# Mutating an antibody against a Streptomyces RICIN domain-containing protein

The target is a RICIN domain-containing protein from Streptomyces.

Target sequence: MESPNGAWKITTRSQSYPGRCLASWYADSNTGIGHVYVEPCDSPANWYQQWYENWKGDGMQLVNRQTGLCLDANKEGDVYTHVCNGGDNQIWK

Starting antibody Fv, numbered sequentially along each chain: VH: QVQLVQSGAEVKKPGASVKVSCKASGYTFTGYPMHWVRQAPGQRLEWMGDIVPSSGNTGYNQKFKGRVTITRDTSASTAYMELSSLRSEDTAVYYCARGYYDGFDSWGQGTLVTVSS VL: DIVMTQSPLSLPVTPGEPASISCRSRQSLVASNGHTLLAWYLQKPGQSPQLLIYKLSNRASGVPDRFSGSGSGTDFTLKISRVEAEDVGVYYCFQYRQDPATFGGGTKLEIK

A model of the two together, with the target as the first chain:
Amino acid sequence: MESPNGAWKITTRSQSYPGRCLASWYADSNTGIGHVYVEPCDSPANWYQQWYENWKGDGMQLVNRQTGLCLDANKEGDVYTHVCNGGDNQIWK
Amino acid sequence: QVQLVQSGAEVKKPGASVKVSCKASGYTFTGYPMHWVRQAPGQRLEWMGDIVPSSGNTGYNQKFKGRVTITRDTSASTAYMELSSLRSEDTAVYYCARGYYDGFDSWGQGTLVTVSS
Amino acid sequence: DIVMTQSPLSLPVTPGEPASISCRSRQSLVASNGHTLLAWYLQKPGQSPQLLIYKLSNRASGVPDRFSGSGSGTDFTLKISRVEAEDVGVYYCFQYRQDPATFGGGTKLEIK
């Protein structure tokens, strides 16, 4: 369920590691890429583990509350955060 | 150099609203969260809320729920904080601050809002 | 809300002497990633606050190494190894572990 401020936890469905949360670190100044982690969920969630939905039609950006960066992916399937740019790789369905 | 310049001091009556602006320069405005913090005379700093400028998403201190609205205009690199239904205890200096690596590393100069009858 | 308590309220010091400021949280500030989500700010007279320390012990850019932060999950200390005249002001601890983020009550550092 949402936090008081409308942010979401993004949790794993792994049977081996239930209750794990997606979190992001800050962008590296050279690459602009923020590293993304799966880690134990805090209760209550810390801001690294909180993601806003920003709807763009039938898909959405997932915006990390702590860093302000958007969840992104490349064609190889790597997942990371990056400055929010509205590109198709930042729109999740 | 990062700079946050706020709008000027305001005097308001109880029940009115105030909107303080915070213009950013020297960095990519949409790349970092912006926070609002206030300080009543002789009191501690008090966190009011944050905004992600790229998306407009906000988080608020529940103490101010329903009275505070944080917005931004990305084309003007400016954040805004509006506080409604003002009371005398809302007399304070209001600051904007940029979130950077877990800290508020750059602060505006502060905007004094005085609420008096 | 996580209550943050600081001591002392006022701390007069002689220039060149060390200073130590205490902060306590009612709840642990340790996040699941192992970081302690505590910061220290200084507000010099007539100025906006400035960041000194984040994540318990990391000095912000431009902060002299005479400032150091340390602590446990609920007890925190800011140390100034040799106080200088420009260090006067009010020091605030700040937790950002959970909503709402909260400041301590402040410790006023004064030159005696």

Every structure here is a computer prediction, and every effect is calculated at the modelled interface rather than measured.

## 1. VL A31Y + S32K + K55M

We label antibody residues VH or VL; unlabelled residues are the target's. VL Ala31 grazes Asp42 and Asn46, VL Ser32 hydrogen-bonds to Pro40, Asp42 and Gln49, and VL Lys55 rests against Trp25.

The predicted effect is strongly negative. No reliable binding arrangement emerges, so we cannot tell which mutation is responsible.

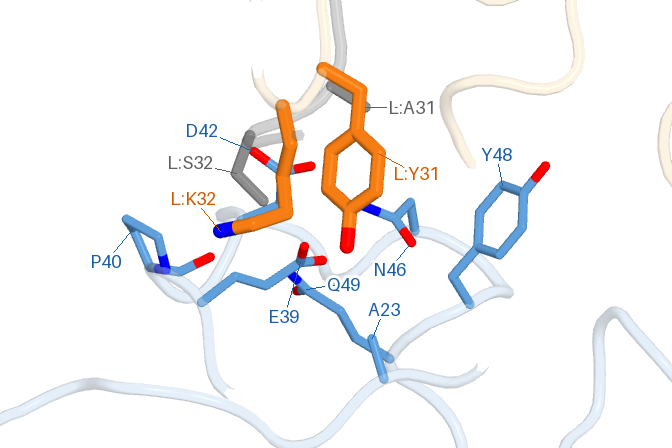
VL S32K + A31Y overlaid on the earlier pose near Pro40, Asp42 and Asn46, with old side chains gray, new ones orange and target residues blue. The close-ups each come from a single predicted structure, whose polar contacts are dashed; the text counts only contacts that most of the models share.

## 2. VH Y101R + VL S32R + VL L37D

VH Tyr101 lies against Tyr26 and hydrogen-bonds to the Ala27 backbone. VL Ser32 has its three polar partners, and VL Leu37 brushes Asn46 and Tyr48.

Here the predicted effect is negative. VH Arg101 keeps Tyr26 but loses Ala27, VL Arg32 gives up Gln49, and VL Asp37 makes no lasting contact. Neither arginine finds a salt bridge, so the new charges may bring little return.

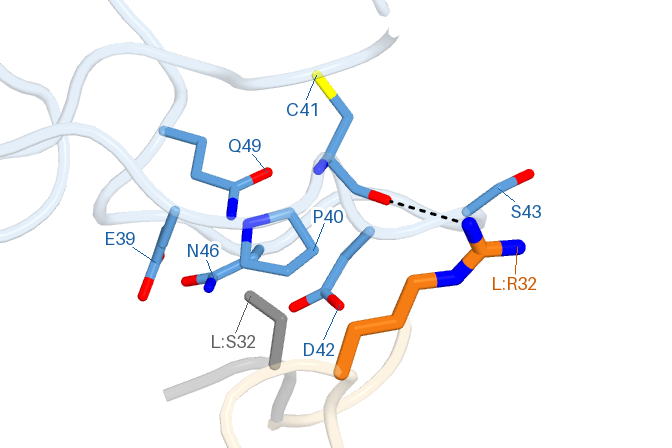
VL S32R beside Pro40, Cys41 and Asp42.

## 3. VH G59V + VL S32D

VH Gly59 hydrogen-bonds through its backbone to Tyr52, while VL Ser32 sits at the Pro40–Asp42 stretch.

The predicted effect is roughly neutral, and we keep the starting design. VH Val59 trades its bond for packing on Asn5 and Arg65. VL Asp32 keeps a backbone bond to Asp42 but brings two negative charges together. Gains and losses may cancel.

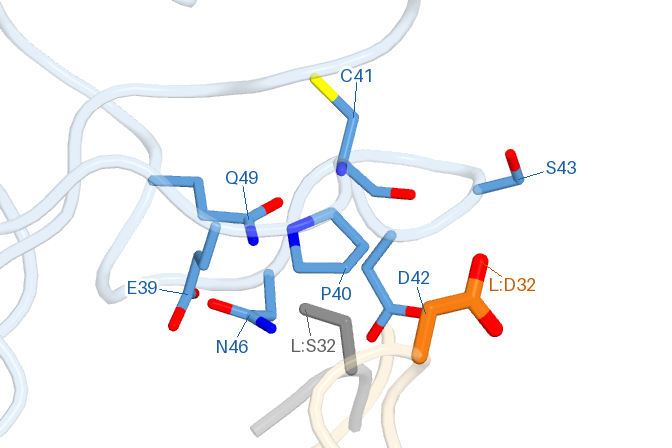
VL S32D near Glu39, Pro40 and Asp42.

## 4. VL N33H

VL Asn33, in CDR-L1, makes only glancing contact with Glu39 and Tyr48.

Again we see essentially no predicted effect, and the asparagine stays. The histidine packs against Trp25, Tyr37 and Glu39 and hydrogen-bonds to Glu39. Meanwhile VH Asp102 loses its bonds to Tyr26, perhaps offsetting the gain.

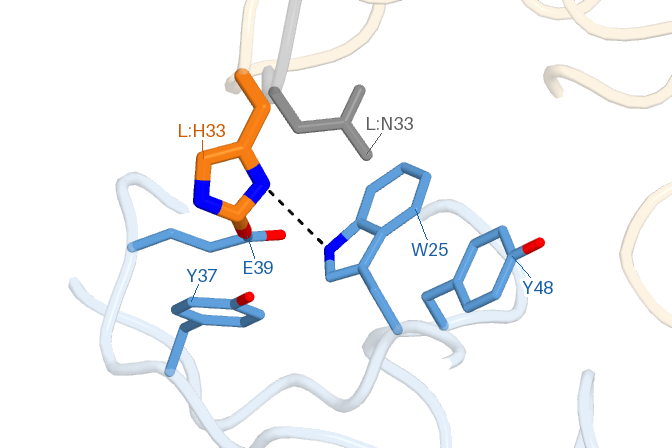
VL N33H among Trp25, Tyr37 and Glu39.

## 5. VL D99Y

VL Asp99, in CDR-L3, forms a salt bridge with Arg65, and both packs against and hydrogen-bonds to Trp47.

This mutant has a negative predicted effect. Tyrosine touches Asn5, Trp47 and Arg65, but makes neither polar interaction. Extra surface seems a poor substitute for the carboxylate.

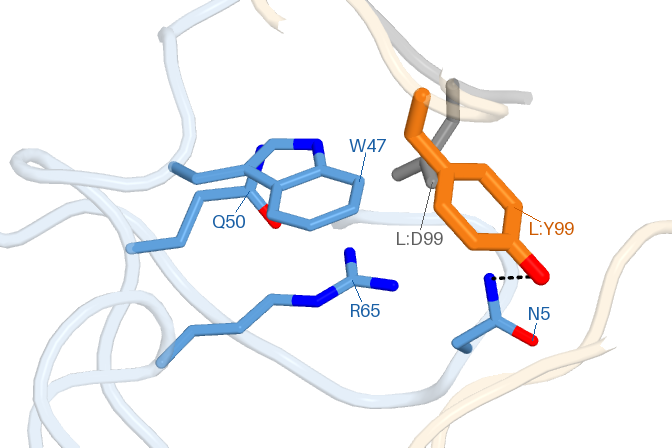
VL D99Y with Asn5, Trp47 and Arg65.

## 6. VL D99A

Now the same aspartate, with its links to Trp47 and Arg65, becomes alanine.

The predicted effect is negative too. Only the packing on Trp47 survives. Since a small replacement and a large one both suffer, the missing polar interactions are a likelier cause than crowding.

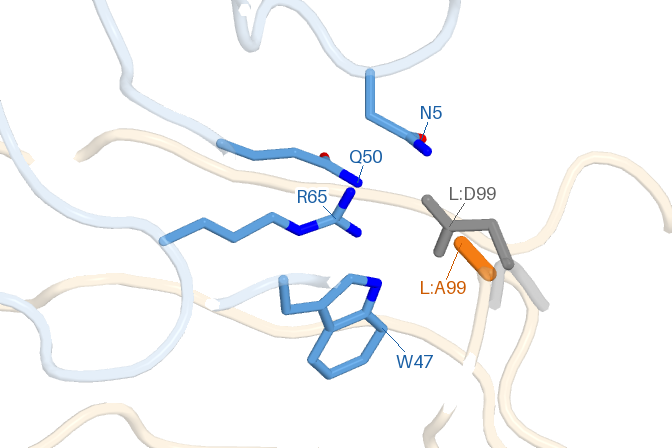
VL D99A facing Trp47 and Arg65.

## 7. VL N33R + T36V + Y96F

VL Asn33 skims Glu39 and Tyr48, VL Thr36 has no stable contact, and VL Tyr96 just reaches Trp47.

The predicted effect is positive, and all three mutations go forward in the best design so far. VL Arg33 lies against Trp25, Tyr37 and Glu39, VL Phe96 packs on Trp47, and VL Val36 stays clear of the target. Fuller packing against aromatic rings may help, but histidine reached the same trio without benefit, so we cannot single out the arginine.

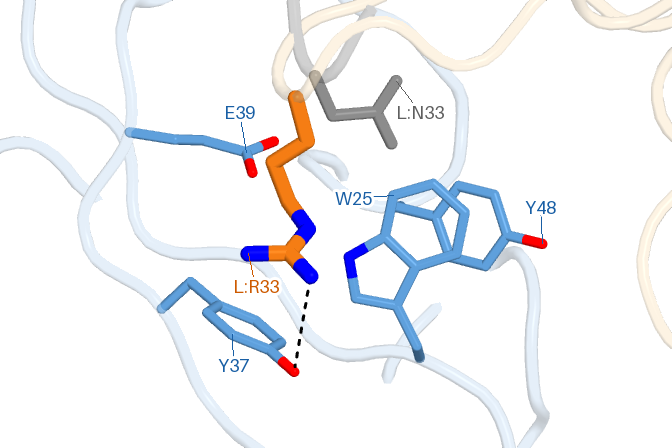
VL N33R alongside Trp25, Tyr37 and Glu39.

## 8. VH P33F + VL L37F + VL D99Y

VH Pro33, in CDR-H1, rests on Thr67. VL Leu37 grazes Asn46, and VL Asp99 holds Trp47 and Arg65.

We get a strongly negative predicted effect, with no trustworthy model of the complex. The tyrosine was already costly alone, and two more rings may add crowding.

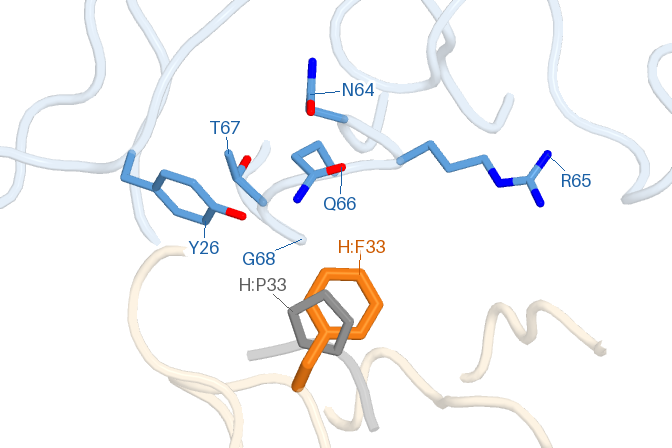
VH P33F near Gln66, Thr67 and Gly68.

## 9. VH N57I + VH Y101I + VL R33I

VH Asn57 contacts Tyr52. VH Tyr101 packs on Tyr26, with a backbone bond to Gln66, and VL Arg33 spans Trp25, Tyr37 and Glu39.

Together, the isoleucines have a negative predicted effect. VH Ile57 adds Asn54 and VH Ile101 touches Trp25, Tyr26, Ala27 and Thr67, while VL Ile33 loses Tyr37. With so much new packing, the contacts do not clearly explain the decline.

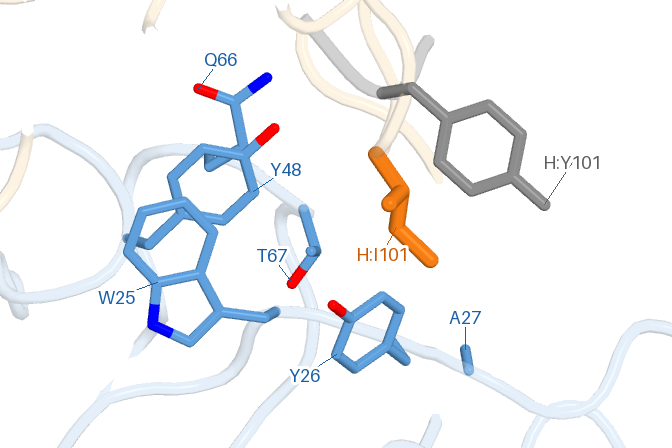
VH Y101I beside Trp25, Tyr26, Ala27 and Thr67.

## 10. VH Y101D + VL S32E

VH Tyr101 engages Tyr26 and Gln66. VL Ser32 now touches Glu39, bonds to the Pro40 backbone and bonds twice to Asp42.

The predicted effect is sharply negative. VH Asp101 keeps only the backbone bond to Gln66, and VL Glu32 loses the serine's hydrogen bonds while placing its charge near Asp42. Repulsion may contribute, but aspartate was tolerated there in another pairing, so the lost bonds and packing probably matter too.

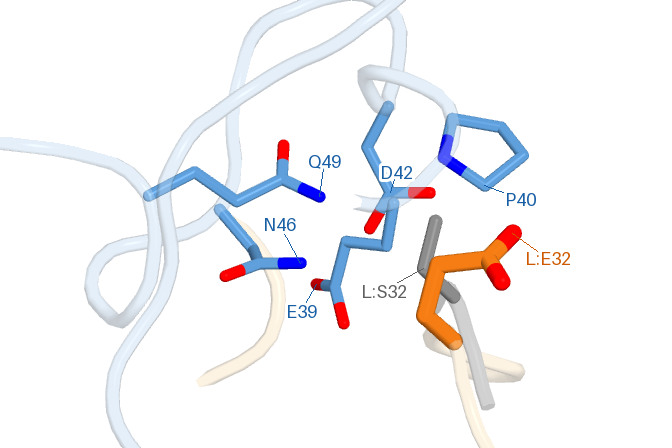
VL S32E next to Glu39, Pro40 and Asp42.

## 11. VH P33Y + VH H35F + VL S32R

VH Pro33 sits against Thr67, VH His35 against Trp47, and VL Ser32 along Glu39, Pro40 and Asp42.

For this mutant the predicted effect is strongly negative, and its placement on the target is uncertain. All three side chains grow, so crowding is plausible, though we cannot locate it.

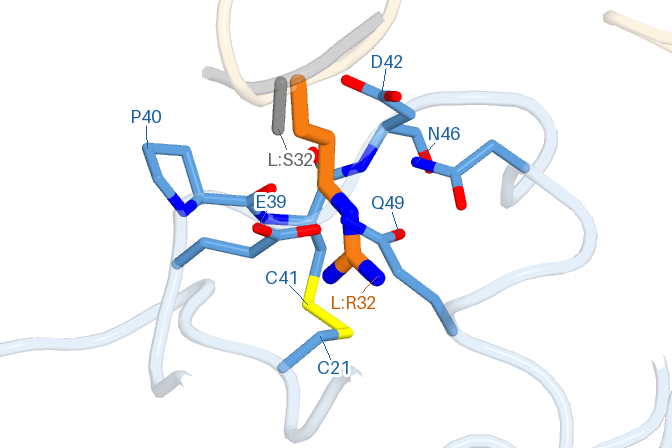
VL S32R overlaid on the earlier pose near Glu39, Pro40 and Asp42.

## 12. VL S32N

This time VL Ser32, with its bonds to Pro40 and Asp42, changes alone.

The predicted effect comes out negative. Asparagine keeps Pro40 and gains Gln49, but both bonds to Asp42 disappear, and VL Arg33 slips off Glu39. The serine hydroxyl seems better placed to engage Asp42.

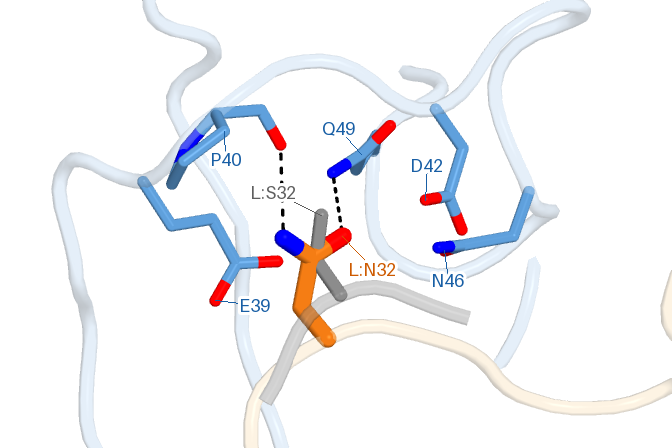
VL S32N with Pro40, Asp42 and Gln49.

## 13. VH D102N

VH Asp102, in CDR-H3, packs against Tyr48 and hydrogen-bonds to it and to Gln66.

The predicted effect is positive, so the asparagine joins the best design so far. It makes no persistent contact itself here, but VH Tyr101 gains a backbone bond to Tyr48, and VL Leu37 packs on that ring. Removing a charge that had no salt bridge may ease the cost of shedding water and let the neighbours settle.

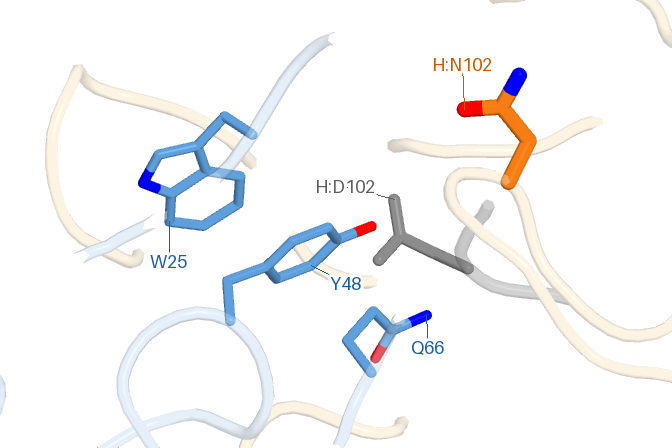
VH D102N near Trp25, Tyr48 and Gln66.

## 14. VH S54Q + VH Y100F + VL D99Q

VH Ser54 touches Cys84. VH Tyr100 packs on Thr67, with a backbone bond to Gln66, and VL Asp99 pairs with Trp47 and Arg65.

A strongly negative predicted effect follows, without a dependable structure. Glutamine cannot form the salt bridge to Arg65, which makes it a suspect, but the other mutations may contribute.

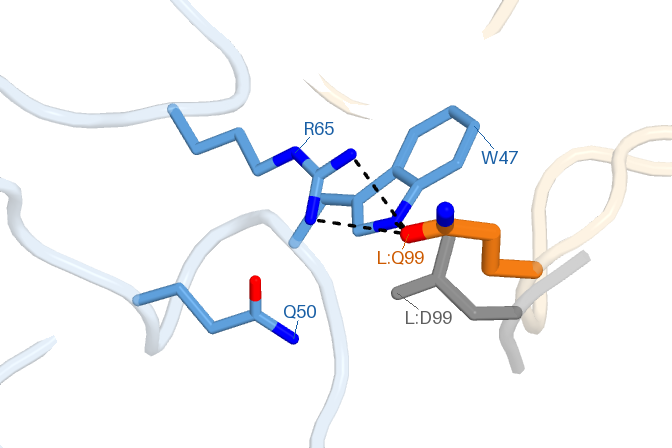
VL D99Q near Trp47, Gln50 and Arg65.

## 15. VH G99L + Y100E

Within CDR-H3, VH Gly99 has no regular target contact, while VH Tyr100 engages Gln66 and Thr67.

This pair has a positive predicted effect, and we carry both forward. VH Leu99 packs on Gln66, whereas VH Glu100 only brushes Ser29. Elsewhere, VH Asp50 and the VH Gly59 backbone gain hydrogen bonds to Tyr52. The leucine may fill unused space, but we cannot separate the two contributions.

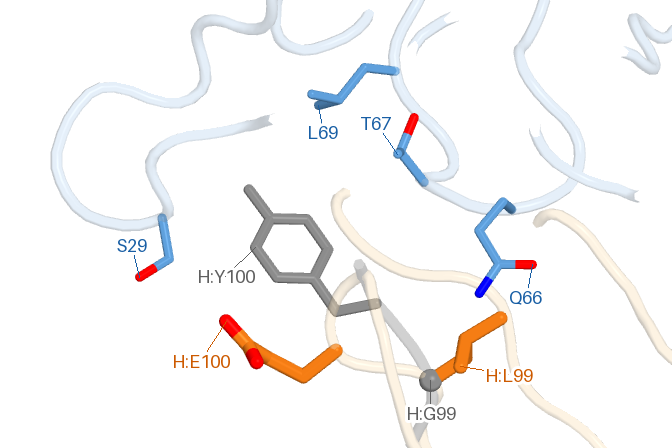
VH G99L + Y100E near Ser29, Gln66 and Thr67.

## 16. VL D99H

VL Asp99 still hydrogen-bonds to Trp47 and forms its salt bridge with Arg65.

Against the best design so far, the predicted effect is strongly negative. Histidine touches both residues and hydrogen-bonds to Arg65, but the salt bridge is gone, as is the one from VH Asp50. Arg65 appears to need negatively charged partners.

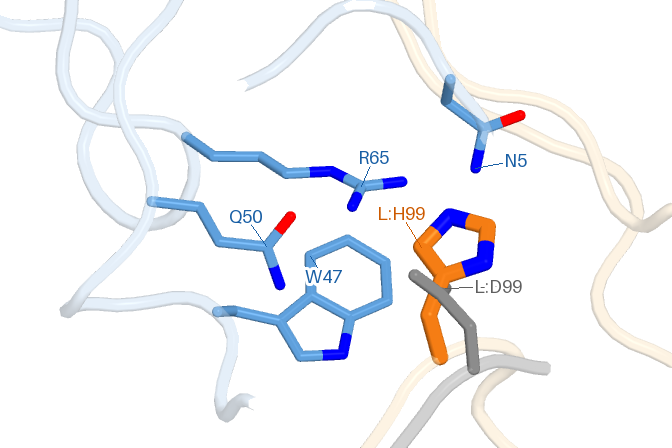
VL D99H beside Trp47 and Arg65.

## What this target wants

Mutant 15 is best overall, with a confidently modelled interface and a large predicted improvement over the start. It carries VH G99L + Y100E + D102N and VL N33R + T36V + Y96F.

Final design: VH: QVQLVQSGAEVKKPGASVKVSCKASGYTFTGYPMHWVRQAPGQRLEWMGDIVPSSGNTGYNQKFKGRVTITRDTSASTAYMELSSLRSEDTAVYYCARLEYNGFDSWGQGTLVTVSS VL: DIVMTQSPLSLPVTPGEPASISCRSRQSLVASRGHVLLAWYLQKPGQSPQLLIYKLSNRASGVPDRFSGSGSGTDFTLKISRVEAEDVGVYYCFQFRQDPATFGGGTKLEIK

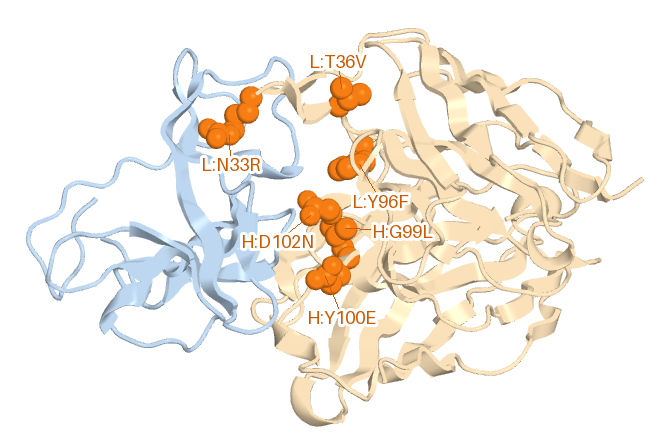
The whole final complex, with the target pale blue, the antibody pale orange and the mutated side chains as orange spheres.

The predictions favor two acids at Arg65: VH Asp50 and, on the clearest evidence, VL Asp99. They favor a small hydroxyl, VL Ser32, at Pro40 and Asp42, and neutral VH Asn102, which hydrogen-bonds to Tyr48 in the final model.

Packing carries much of the rest. Trp47 is surrounded by VH His35, VH Trp47, VL Phe96 and VL Ala101, while CDR-H2 holds Tyr52. Long VL Arg33 lies across Trp25, Tyr37 and Glu39, hydrophobic VH Leu99 meets Gln66, and aromatic VH Tyr101 covers Ala27, Thr67 and Leu69. The support for these new residues comes only from combinations.

Above all, the predictions argue against removing the charge at VL 99. They also discourage long side chains at VL 32, rings at VH 33 and replacing VH Tyr101, though those were tried only alongside other mutations.